# Reading an antibody interface with a BrnT family toxin

A tyrosine in a helix near the end of the chain was the only aromatic residue in the site studied here. It belonged to the target, a BrnT family toxin from Pseudomonadota, and shared the site with leucines on strands and acidic side chains on loops. The binder was an antibody Fv, made of heavy and light variable domains.

Target sequence: MELEYDHDKDVRNLAKHGVSLAEASRLESDTLLAWEDRRKHYGEPRMAGLALMNDRLYSVVHVERGARRRIISLRKANRREVNRYASEN

Starting antibody: VH: EVQLVQSGAEVKKPGESLKISCKGSGYRFSLFQVGWVRQMPGKGLEWMGMILLVESFIRYSPSFQGQVTISADKSITTAYLQWSSLKASDTAMYYCARKGHLRGHLTLDPWGQGTLVTVSS VL: DIVMTQTPLSSPVTLGQPASISCRSSQSLVKDGGSNRLSWLQQRPGQPPRLLIYKVSERFSGVPDRFSGSGAGTDFTLKISRVEAEDVGVYYCMQSLQLPLTFGGGTKVEIK

In silico complex, binder last:
Amino acid sequence: MELEYDHDKDVRNLAKHGVSLAEASRLESDTLLAWEDRRKHYGEPRMAGLALMNDRLYSVVHVERGARRRIISLRKANRREVNRYASEN
Amino acid sequence: EVQLVQSGAEVKKPGESLKISCKGSGYRFSLFQVGWVRQMPGKGLEWMGMILLVESFIRYSPSFQGQVTISADKSITTAYLQWSSLKASDTAMYYCARKGHLRGHLTLDPWGQGTLVTVSS
Amino acid sequence: DIVMTQTPLSSPVTLGQPASISCRSSQSLVKDGGSNRLSWLQQRPGQPPRLLIYKVSERFSGVPDRFSGSGAGTDFTLKISRVEAEDVGVYYCMQSLQLPLTFGGGTKVEIK
């Protein structure tokens, strides 16, 4: 799986969450719990998900484009998301 | 080979404490959950609770909340189930099982061999 | 909690004949319009449970093709097309849609 991201979004994500979008390459892809993100109408389907990295659960938003995954945001999961992951995974 | 190996059988008296173990090997332990299942003599299976290892997040079945403690030590890839004060009604076989998925498994696999706990005066 | 009801309680079967086990859930096991979160476990005498089938119909690695699962929503079936001596044991359905995980009461398959 090839990862990509927008540089301006990476700067904003790092400032807001303390995490670079580049770190998404370290997500354990086999642990991903994902669903379609329907919070807004996007030009293409966006996926929200929870996946593991560095002994932490992370929340990721991405778009799948064949062999590529475009990372939109990345942050540490909150308690509610940890509970969801435990229940649904 | 993915395995869960449990501590040996226990014979205890009511009121005693007990901590049994479940050691995982052959897989990336921290990426999964460990669940505990009770089987009373001649009876079916009862889910007691689980630990999501990555966040040390614990959920108990309502029937077992406050009755047992689930914990883990990731450095030795081991999960634990413990009682502060055993009752005769705790006599049962106790299994650990791995939960979570690689490649879409959303179930319990593998299971440990079981730990028989006998509590009698 | 999701209640899992299993029938029959006991299924004595002649060697080489089929067996059929029913499992019913108190609510739909469909996850987000997708797969059903239903598994089947086998517990041979004196052994721990082992996974047979997940996602209703997907056989786990090493499980013979005489085992098949079917169903959707709230009604599920495990079939053994030709029972062999090694199939003796107790079979459980299990839901993994939500916590607490819950099991059916078990069906004992035995040779008559």
């Amino acid at each position: 799986m090839e990862l990509e991201y927008d540089h301006d979004k990476d700067v904003r994500n790092l400032a807001k969450h303390g995490v670079s979008l580049a770190e998404a390459s370290r997500l354990e892809s086999d642990t991903l719990l994902a669903w379609e993100d329907r919070r807004k109408h996007y030009g293409e389907p966006r996926m929200a998900g929870l996946a593991l990295m560095n002994d932490r659960l992370y929340s990721v938003v991405h778009v799948e484009r064949g062999a590529r995954r475009r990372i939109i945001s990345l942050r540490k999961a909150n308690r509610r998301e940890v509970n969801r992951y435990a229940s649904e995974n | 080979e993915v395995q869960l190996v449990q501590s040996g059988a226990e014979v205890k008296k009511p009121g005693e404490s007990l901590k049994i173990s479940c050691k995982g090997s052959g897989y990336r332990f921290s990426l999964f959950q460990v669940g505990w299942v009770r089987q009373m003599p001649g009876k079916g299976l009862e889910w007691m609770g689980m630990i999501l290892l990555v966040e040390s997040f614990i959920r108990y079945s309502p029937s077992f909340q406050g009755q047992v403690t689930i914990s883990a030590d990731k450095s030795i890839t081991t999960a634990y189930l413990q009682w502060s004060s055993l009752k005769a009604s705790d006599t049962a076989m106790y299994y650990c099982a791995r939960k979570g998925h690689l490649r879409g498994h959303l179930t319990l696999d593998p299971w440990g061999q079981g730990t028989l706990v006998t509590v009698s005066s | 909690d999701i209640v899992m009801t299993q029938t029959p309680l006991s299924s004595p079967v002649t060697l080489g004949q089929p067996a059929s086990i029913s499992c019913r859930s108190s609510q739909s096991l469909v996850k987000d319009g997708g797969s059903n979160r239903l598994s089947w476990l086998q517990q041979r005498p004196g052994q721990p449970p082992r996974l047979l089938i997940y996602k209703v119909s997907e056989r786990f690695s090493g499980v013979p093709d005489r085992f098949s699962g079917s169903g959707a929503g709230t009604d599920f079936t495990l079939k053994i097309s030709r029972v062999e001596a090694e199939d003796v044991g107790v079979y459980y359905c299990m839901q993994s849609l939500q916590l607490p995980l819950t099991f059916g009461g078990g069906t004992k398959v035995e040779i008559k």

Every structure and binding effect described here was computed, not measured. Numbering runs sequentially along each chain rather than following an antibody scheme. Each mutant was built on the running best, initially the starting antibody.

## 1. Heavy R28Y/L31N, light Q98H

The heavy R28Y/L31N, light Q98H mutant showed far poorer predicted binding than the start. In CDR-H1, heavy R28 had formed a salt bridge with target E28, whereas the uncharged tyrosine found no lasting partner. Heavy N31 still rested against target T31 and L52, and hydrogen-bonded to E28 where leucine had packed.

Light H98 gave up a faint contact with target S87, and light K31 and R37 lost contacts with target E88. The missing salt bridge was a plausible cost, but no mutation could be blamed alone.

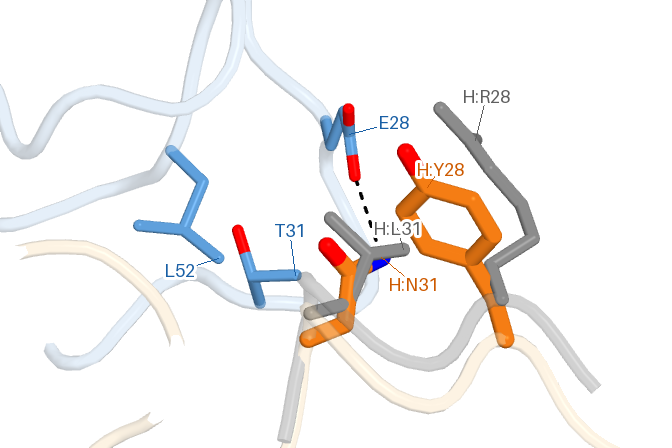
Heavy L31N and R28Y are shown with old side chains in gray, new ones in orange, and target E28, T31 and L52 in blue. Throughout, dashed lines are the polar contacts of just the one model drawn; a bond that most other predictions lack is treated as absent in the text.

## 2. Heavy R28S/Q33L/E55M

Introducing heavy R28S/Q33L/E55M brought a steep decline in predicted binding. Heavy R28 had paired with target E28, and heavy Q33 had hydrogen-bonded to the target backbone at A86 and N89. Heavy E55, in CDR-H2, had made a salt bridge to target R56 and a hydrogen bond to the L57 backbone. The mutant could not be placed reliably on the target, perhaps because so much polar pairing was removed at once.

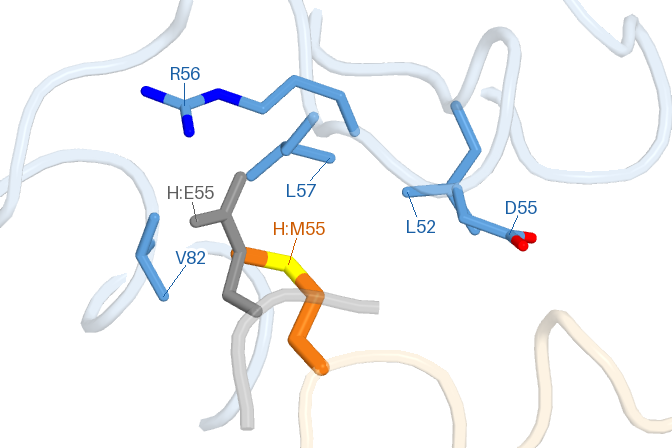
Heavy E55M is shown with target L52, D55, R56, L57 and V82.

## 3. Heavy L31Y/K99G, light L97H

The antibody carrying heavy L31Y/K99G and light L97H was predicted to bind less well than the running best. The larger heavy Y31 lay against target E28, L52, M53 and D55 and bonded to the backbone of N54 and D55. In CDR-H3, glycine removed the bonds from heavy K99 to the target backbone at A86 and N89. Light H97 lost a marginal contact with target S87.

Heavy H101 gained contacts with target L33 and Y85, while heavy Q33 loosened its hold on target A86 and N89. The gains apparently did not repay the losses.

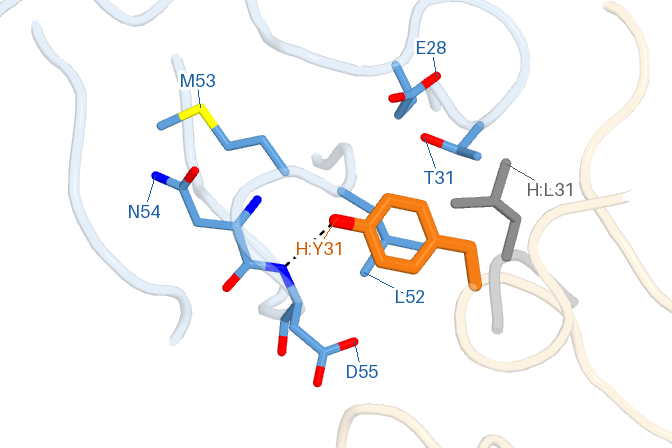
Heavy L31Y is shown with target E28, T31, L52, M53, N54 and D55.

## 4. Heavy L52A

When heavy L52A was assessed, its predicted binding fell far below the running best. This CDR-H2 leucine had nestled against Y85 and A86 on the target helix. No dependable arrangement of the mutant complex emerged, but alanine was probably too short to cover that nonpolar surface.

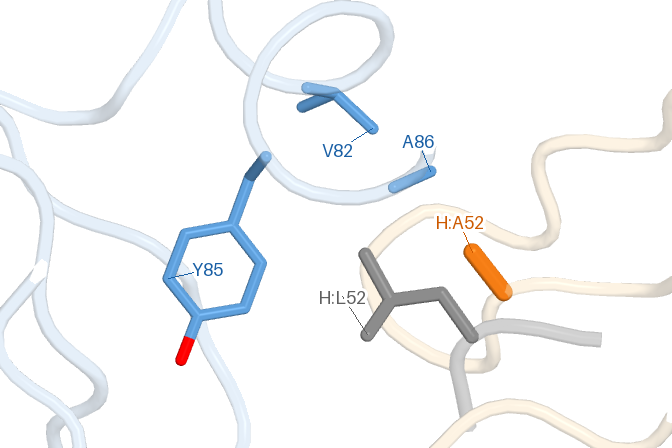
Heavy L52A is shown with target V82, Y85 and A86.

## 5. Heavy L31K

The heavy L31K mutant's computed affinity was higher than that of the running best. Leucine had lain against target E28, T31 and L52. Lysine kept the T31 and L52 contacts and added a salt bridge to target D30.

Lysine has a hydrocarbon stem and a positive tip, which likely suited a spot where a target leucine met an acidic loop. The mutation was carried forward.

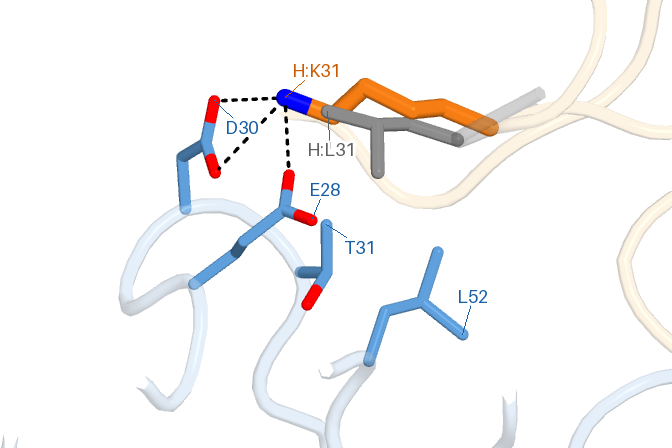
Heavy L31K is shown with target E28, D30, T31 and L52.

## 6. Heavy G100R/H101Y, light D32S

The heavy G100R/H101Y, light D32S mutant showed better predicted binding than the running best. In CDR-H3, heavy H101 had leaned on target N89. Tyrosine instead settled against target L33 and Y85 and hydrogen-bonded to the Y85 backbone. Heavy R100 had no persistent partner, and light S32 only grazed target R38.

Heavy K31 gained packing against target E28, while heavy Q33 lost its bond and packing with target A86, and heavy K99 its bond to target N89. Seating an aromatic ring on nonpolar side chains may have helped, though its share was not isolated. All three mutations joined heavy L31K in the running best.

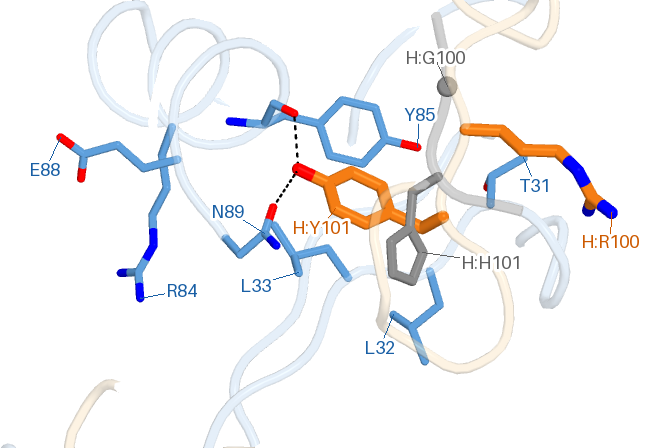
Heavy H101Y and G100R are shown with target residues including L33, Y85 and N89.

## 7. Heavy R28S/K31V/Y101H

Introducing heavy R28S/K31V/Y101H gave a large drop in modelled binding. Serine and valine erased the CDR-H1 salt bridges to target E28 and D30, leaving heavy V31 against target L52 alone. Heavy H101 preserved the contacts with target L33 and Y85 and added a bond to the E88 backbone.

The lost charges were therefore the likelier cause. A new salt bridge from heavy R100 to target D30 did not rescue the mutant.

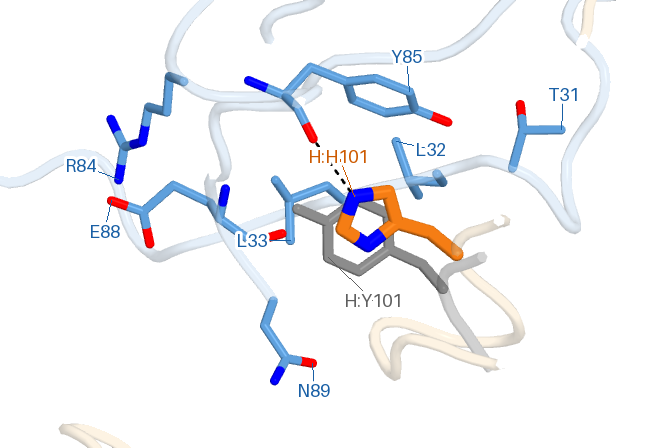
Heavy Y101H is shown with target residues including L33, Y85 and E88.

## 8. Heavy S30Y/L106H, light S32W

With heavy S30Y/L106H and light S32W, the antibody underperformed the running best in predicted binding. Heavy Y30 replaced serine's hydrogen bond to target D55 with packing, arguably a poor trade beside a carboxylate. Heavy H106 merely skimmed target Y85 through E88, and light W32 still only grazed target R38. The added bulk bought little contact, and heavy K31 lost its packing against target T31.

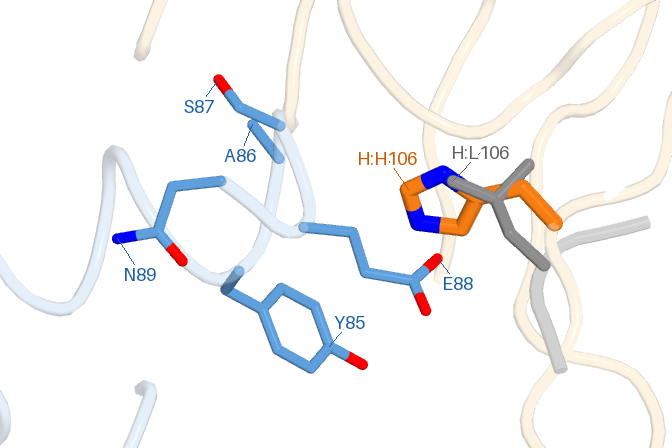
Heavy L106H is shown with target Y85, A86, S87, E88 and N89.

## 9. Heavy L52A

Assessed again on the updated running best, heavy L52A fell far behind in predicted binding. The leucine had been resting on target Y85, and without it the antibody's placement was again uncertain. The changes adopted in other loops evidently could not make up for the shorter side chain.

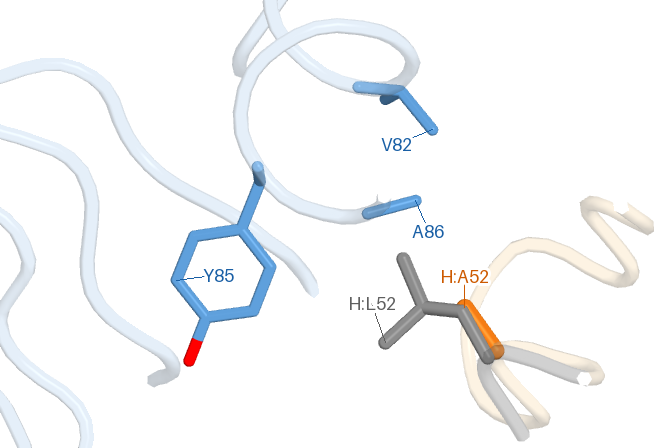
Heavy L52A is shown with target V82, Y85 and A86.

## 10. Heavy K99G/L106I, light L99I

For heavy K99G/L106I with light L99I, the expected affinity was much lower than that of the running best. Glycine removed the hydrogen bond from heavy K99 to the target A86 backbone. The isoleucines changed little, with heavy I106 brushing target N89 and light I99 staying against target S87.

Losing the lysine was the most visible change, and glycine may also have loosened CDR-H3, but that mutation was never tested alone.

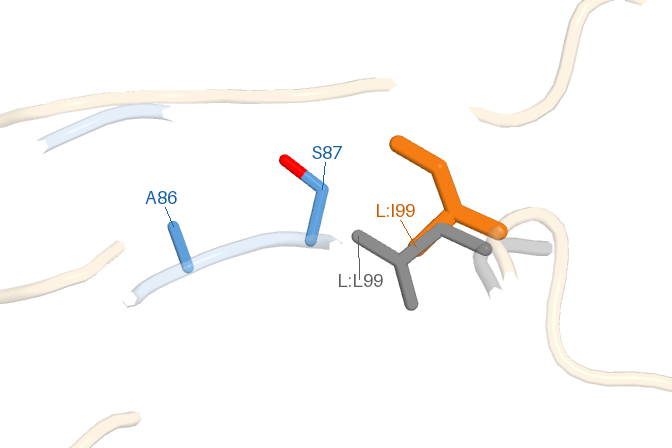
Light L99I is shown with target A86 and S87.

## 11. Heavy K31V/F32A/Y101H

The heavy K31V/F32A/Y101H mutant showed much poorer computed binding. Valine gave up the salt bridges to target E28 and D30 and scarcely reached L52. Alanine lost the phenylalanine's light touch on target D30 and T31, while histidine held target Y85 but not L33.

Heavy L52 and V54 also lost packing, against target Y85 and L52 respectively. New contacts between heavy L106 and target N89 apparently could not offset losses across all three heavy loops.

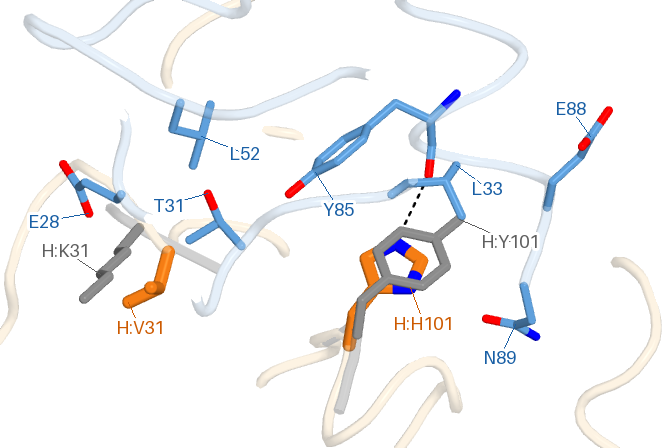
Heavy Y101H and K31V are shown with target residues including E28, L33, L52 and Y85.

## 12. Heavy K31M

Introducing heavy K31M produced a sharp decline in predicted binding. Methionine lay against target E28 and L52 but could not reproduce lysine's salt bridges to E28 and D30. Heavy V54 also slipped off target L52. Since methionine is similarly long and flexible, this single mutation pointed to positive charge as the useful property here.

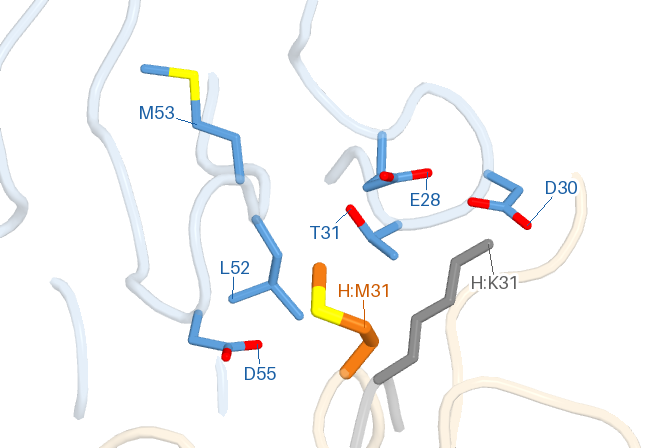
Heavy K31M is shown with target E28, D30, T31, L52, M53 and D55.

## 13. Heavy K99H/Y101H, light L99E

The antibody carrying heavy K99H/Y101H and light L99E trailed the running best badly in modelled binding. The original residues had all engaged the target helix, at A86, Y85 and S87 respectively. Putting a charged glutamate where leucine had packed may have been costly, but the complex was too uncertain for its contacts to explain the result.

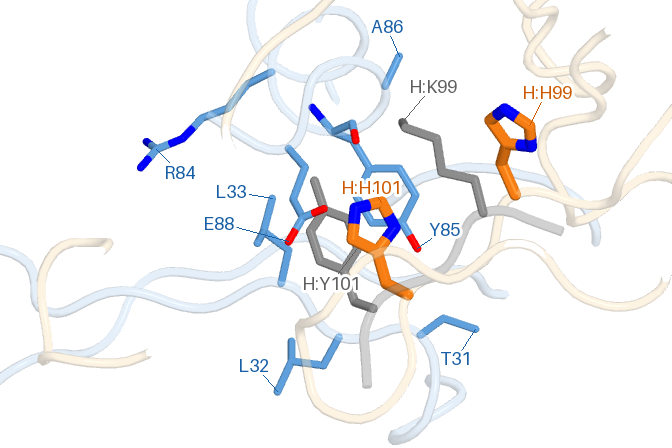
Heavy Y101H and K99H are shown with target residues including L33, Y85 and A86.

## 14. Heavy Q33R

On assessment, heavy Q33R was predicted to bind far less well than the running best. The glutamine had only brushed target Y85 and A86. Arginine pressed against target Y85 and bonded to its backbone, while heavy Y101 lost those very interactions. The longer side chain seemed to compete with a neighbour that suited the spot better.

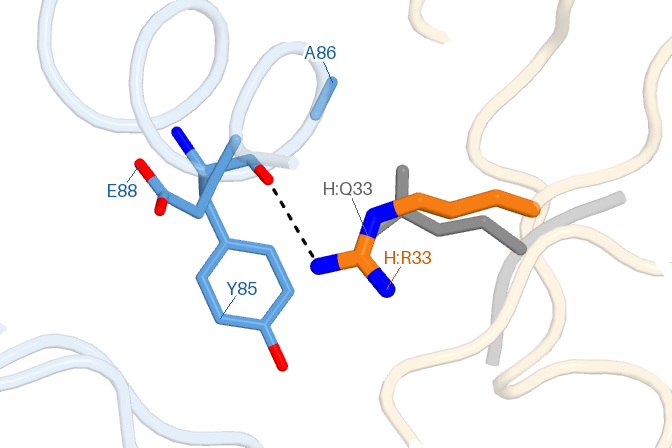
Heavy Q33R is shown with target Y85, A86 and E88.

## 15. Heavy L106A

The heavy L106A mutant's predicted affinity was lower than that of the running best. This CDR-H3 leucine had made no stable target contact, and alanine only just reached target N89. Yet heavy Y101 lost its grip on target Y85, and heavy K31 its packing against target E28, even as heavy Q33 regained bonds to target A86 and N89. The leucine may have helped to shape the loop.

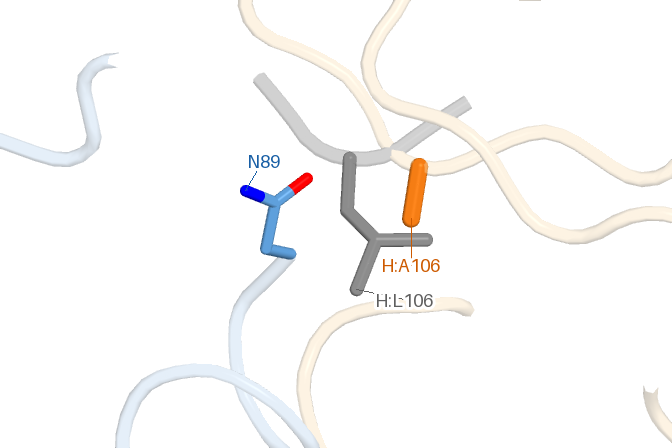
Heavy L106A is shown with target N89.

## 16. Heavy F32M

The heavy F32M mutant showed far poorer binding in the prediction. Methionine lost only glancing contacts with target D30 and T31, while heavy Q33 and Y101 gained contacts with target Y85 and E88 respectively. These changes did not explain the drop. Possibly the rigid aromatic ring had supported CDR-H1.

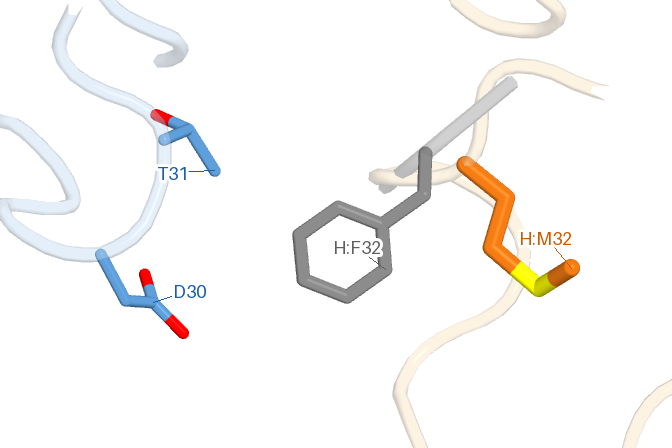
Heavy F32M is shown with target D30 and T31.

## 17. Heavy L52P

Introducing heavy L52P led to a large decline in expected binding. As with alanine, replacing the leucine that lay against target Y85 left no trustworthy model of the complex. Proline also lacks leucine's reach, and its constrained backbone may have distorted CDR-H2.

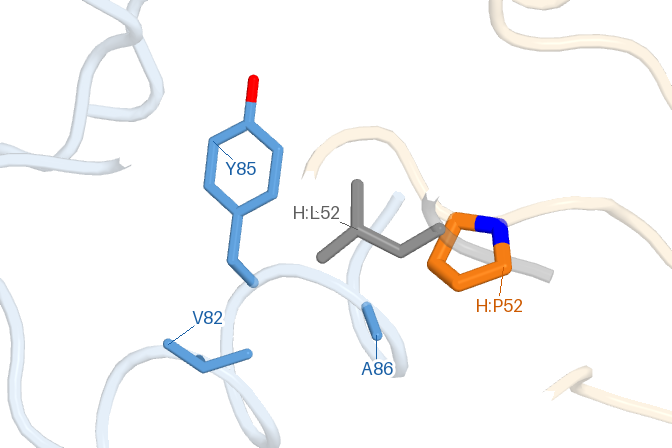
Heavy L52P is shown with target V82, Y85 and A86.

## The resulting design and the target's preferences

The best design overall was mutant 6, carrying heavy L31K/G100R/H101Y and light D32S. It was predicted to bind better than the start, with moderate confidence in the modelled interface.

Final antibody: VH: EVQLVQSGAEVKKPGESLKISCKGSGYRFSKFQVGWVRQMPGKGLEWMGMILLVESFIRYSPSFQGQVTISADKSITTAYLQWSSLKASDTAMYYCARKRYLRGHLTLDPWGQGTLVTVSS VL: DIVMTQTPLSSPVTLGQPASISCRSSQSLVKSGGSNRLSWLQQRPGQPPRLLIYKVSERFSGVPDRFSGSGAGTDFTLKISRVEAEDVGVYYCMQSLQLPLTFGGGTKVEIK

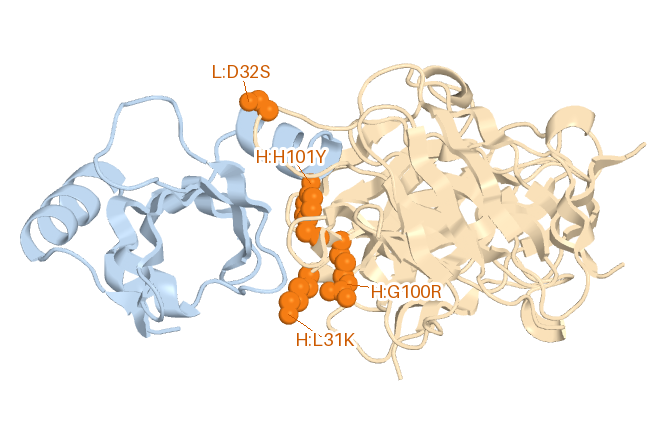
The final complex is shown with the target in pale blue, the antibody in pale orange, and side chains that differ from the start as orange spheres.

Opposite target E28 and D30, the predictions favored positive charge, supplied by heavy R28 and K31. The case was clearest at heavy position 31, where lysine beat both leucine and methionine in single mutations. Around target Y85 and L33, they favored substantial nonpolar or aromatic side chains: heavy L52 and, on evidence from combined mutations only, heavy Y101.

The favored design also kept polar partners, with heavy S30 facing target D55, heavy E55 facing R56, heavy R59 facing N83 and heavy K99 facing the A86 backbone. Heavy V54 covered target L52, while heavy M50, heavy F57 and light L99 lined the target helix. None of these was tested singly.

The predictions argued against neutralizing CDR-H1, replacing heavy L52 with alanine or proline, or crowding target Y85 with arginine at heavy position 33. They also favored retaining heavy F32 and L106, whose replacement was costly even though they made little direct contact with the target.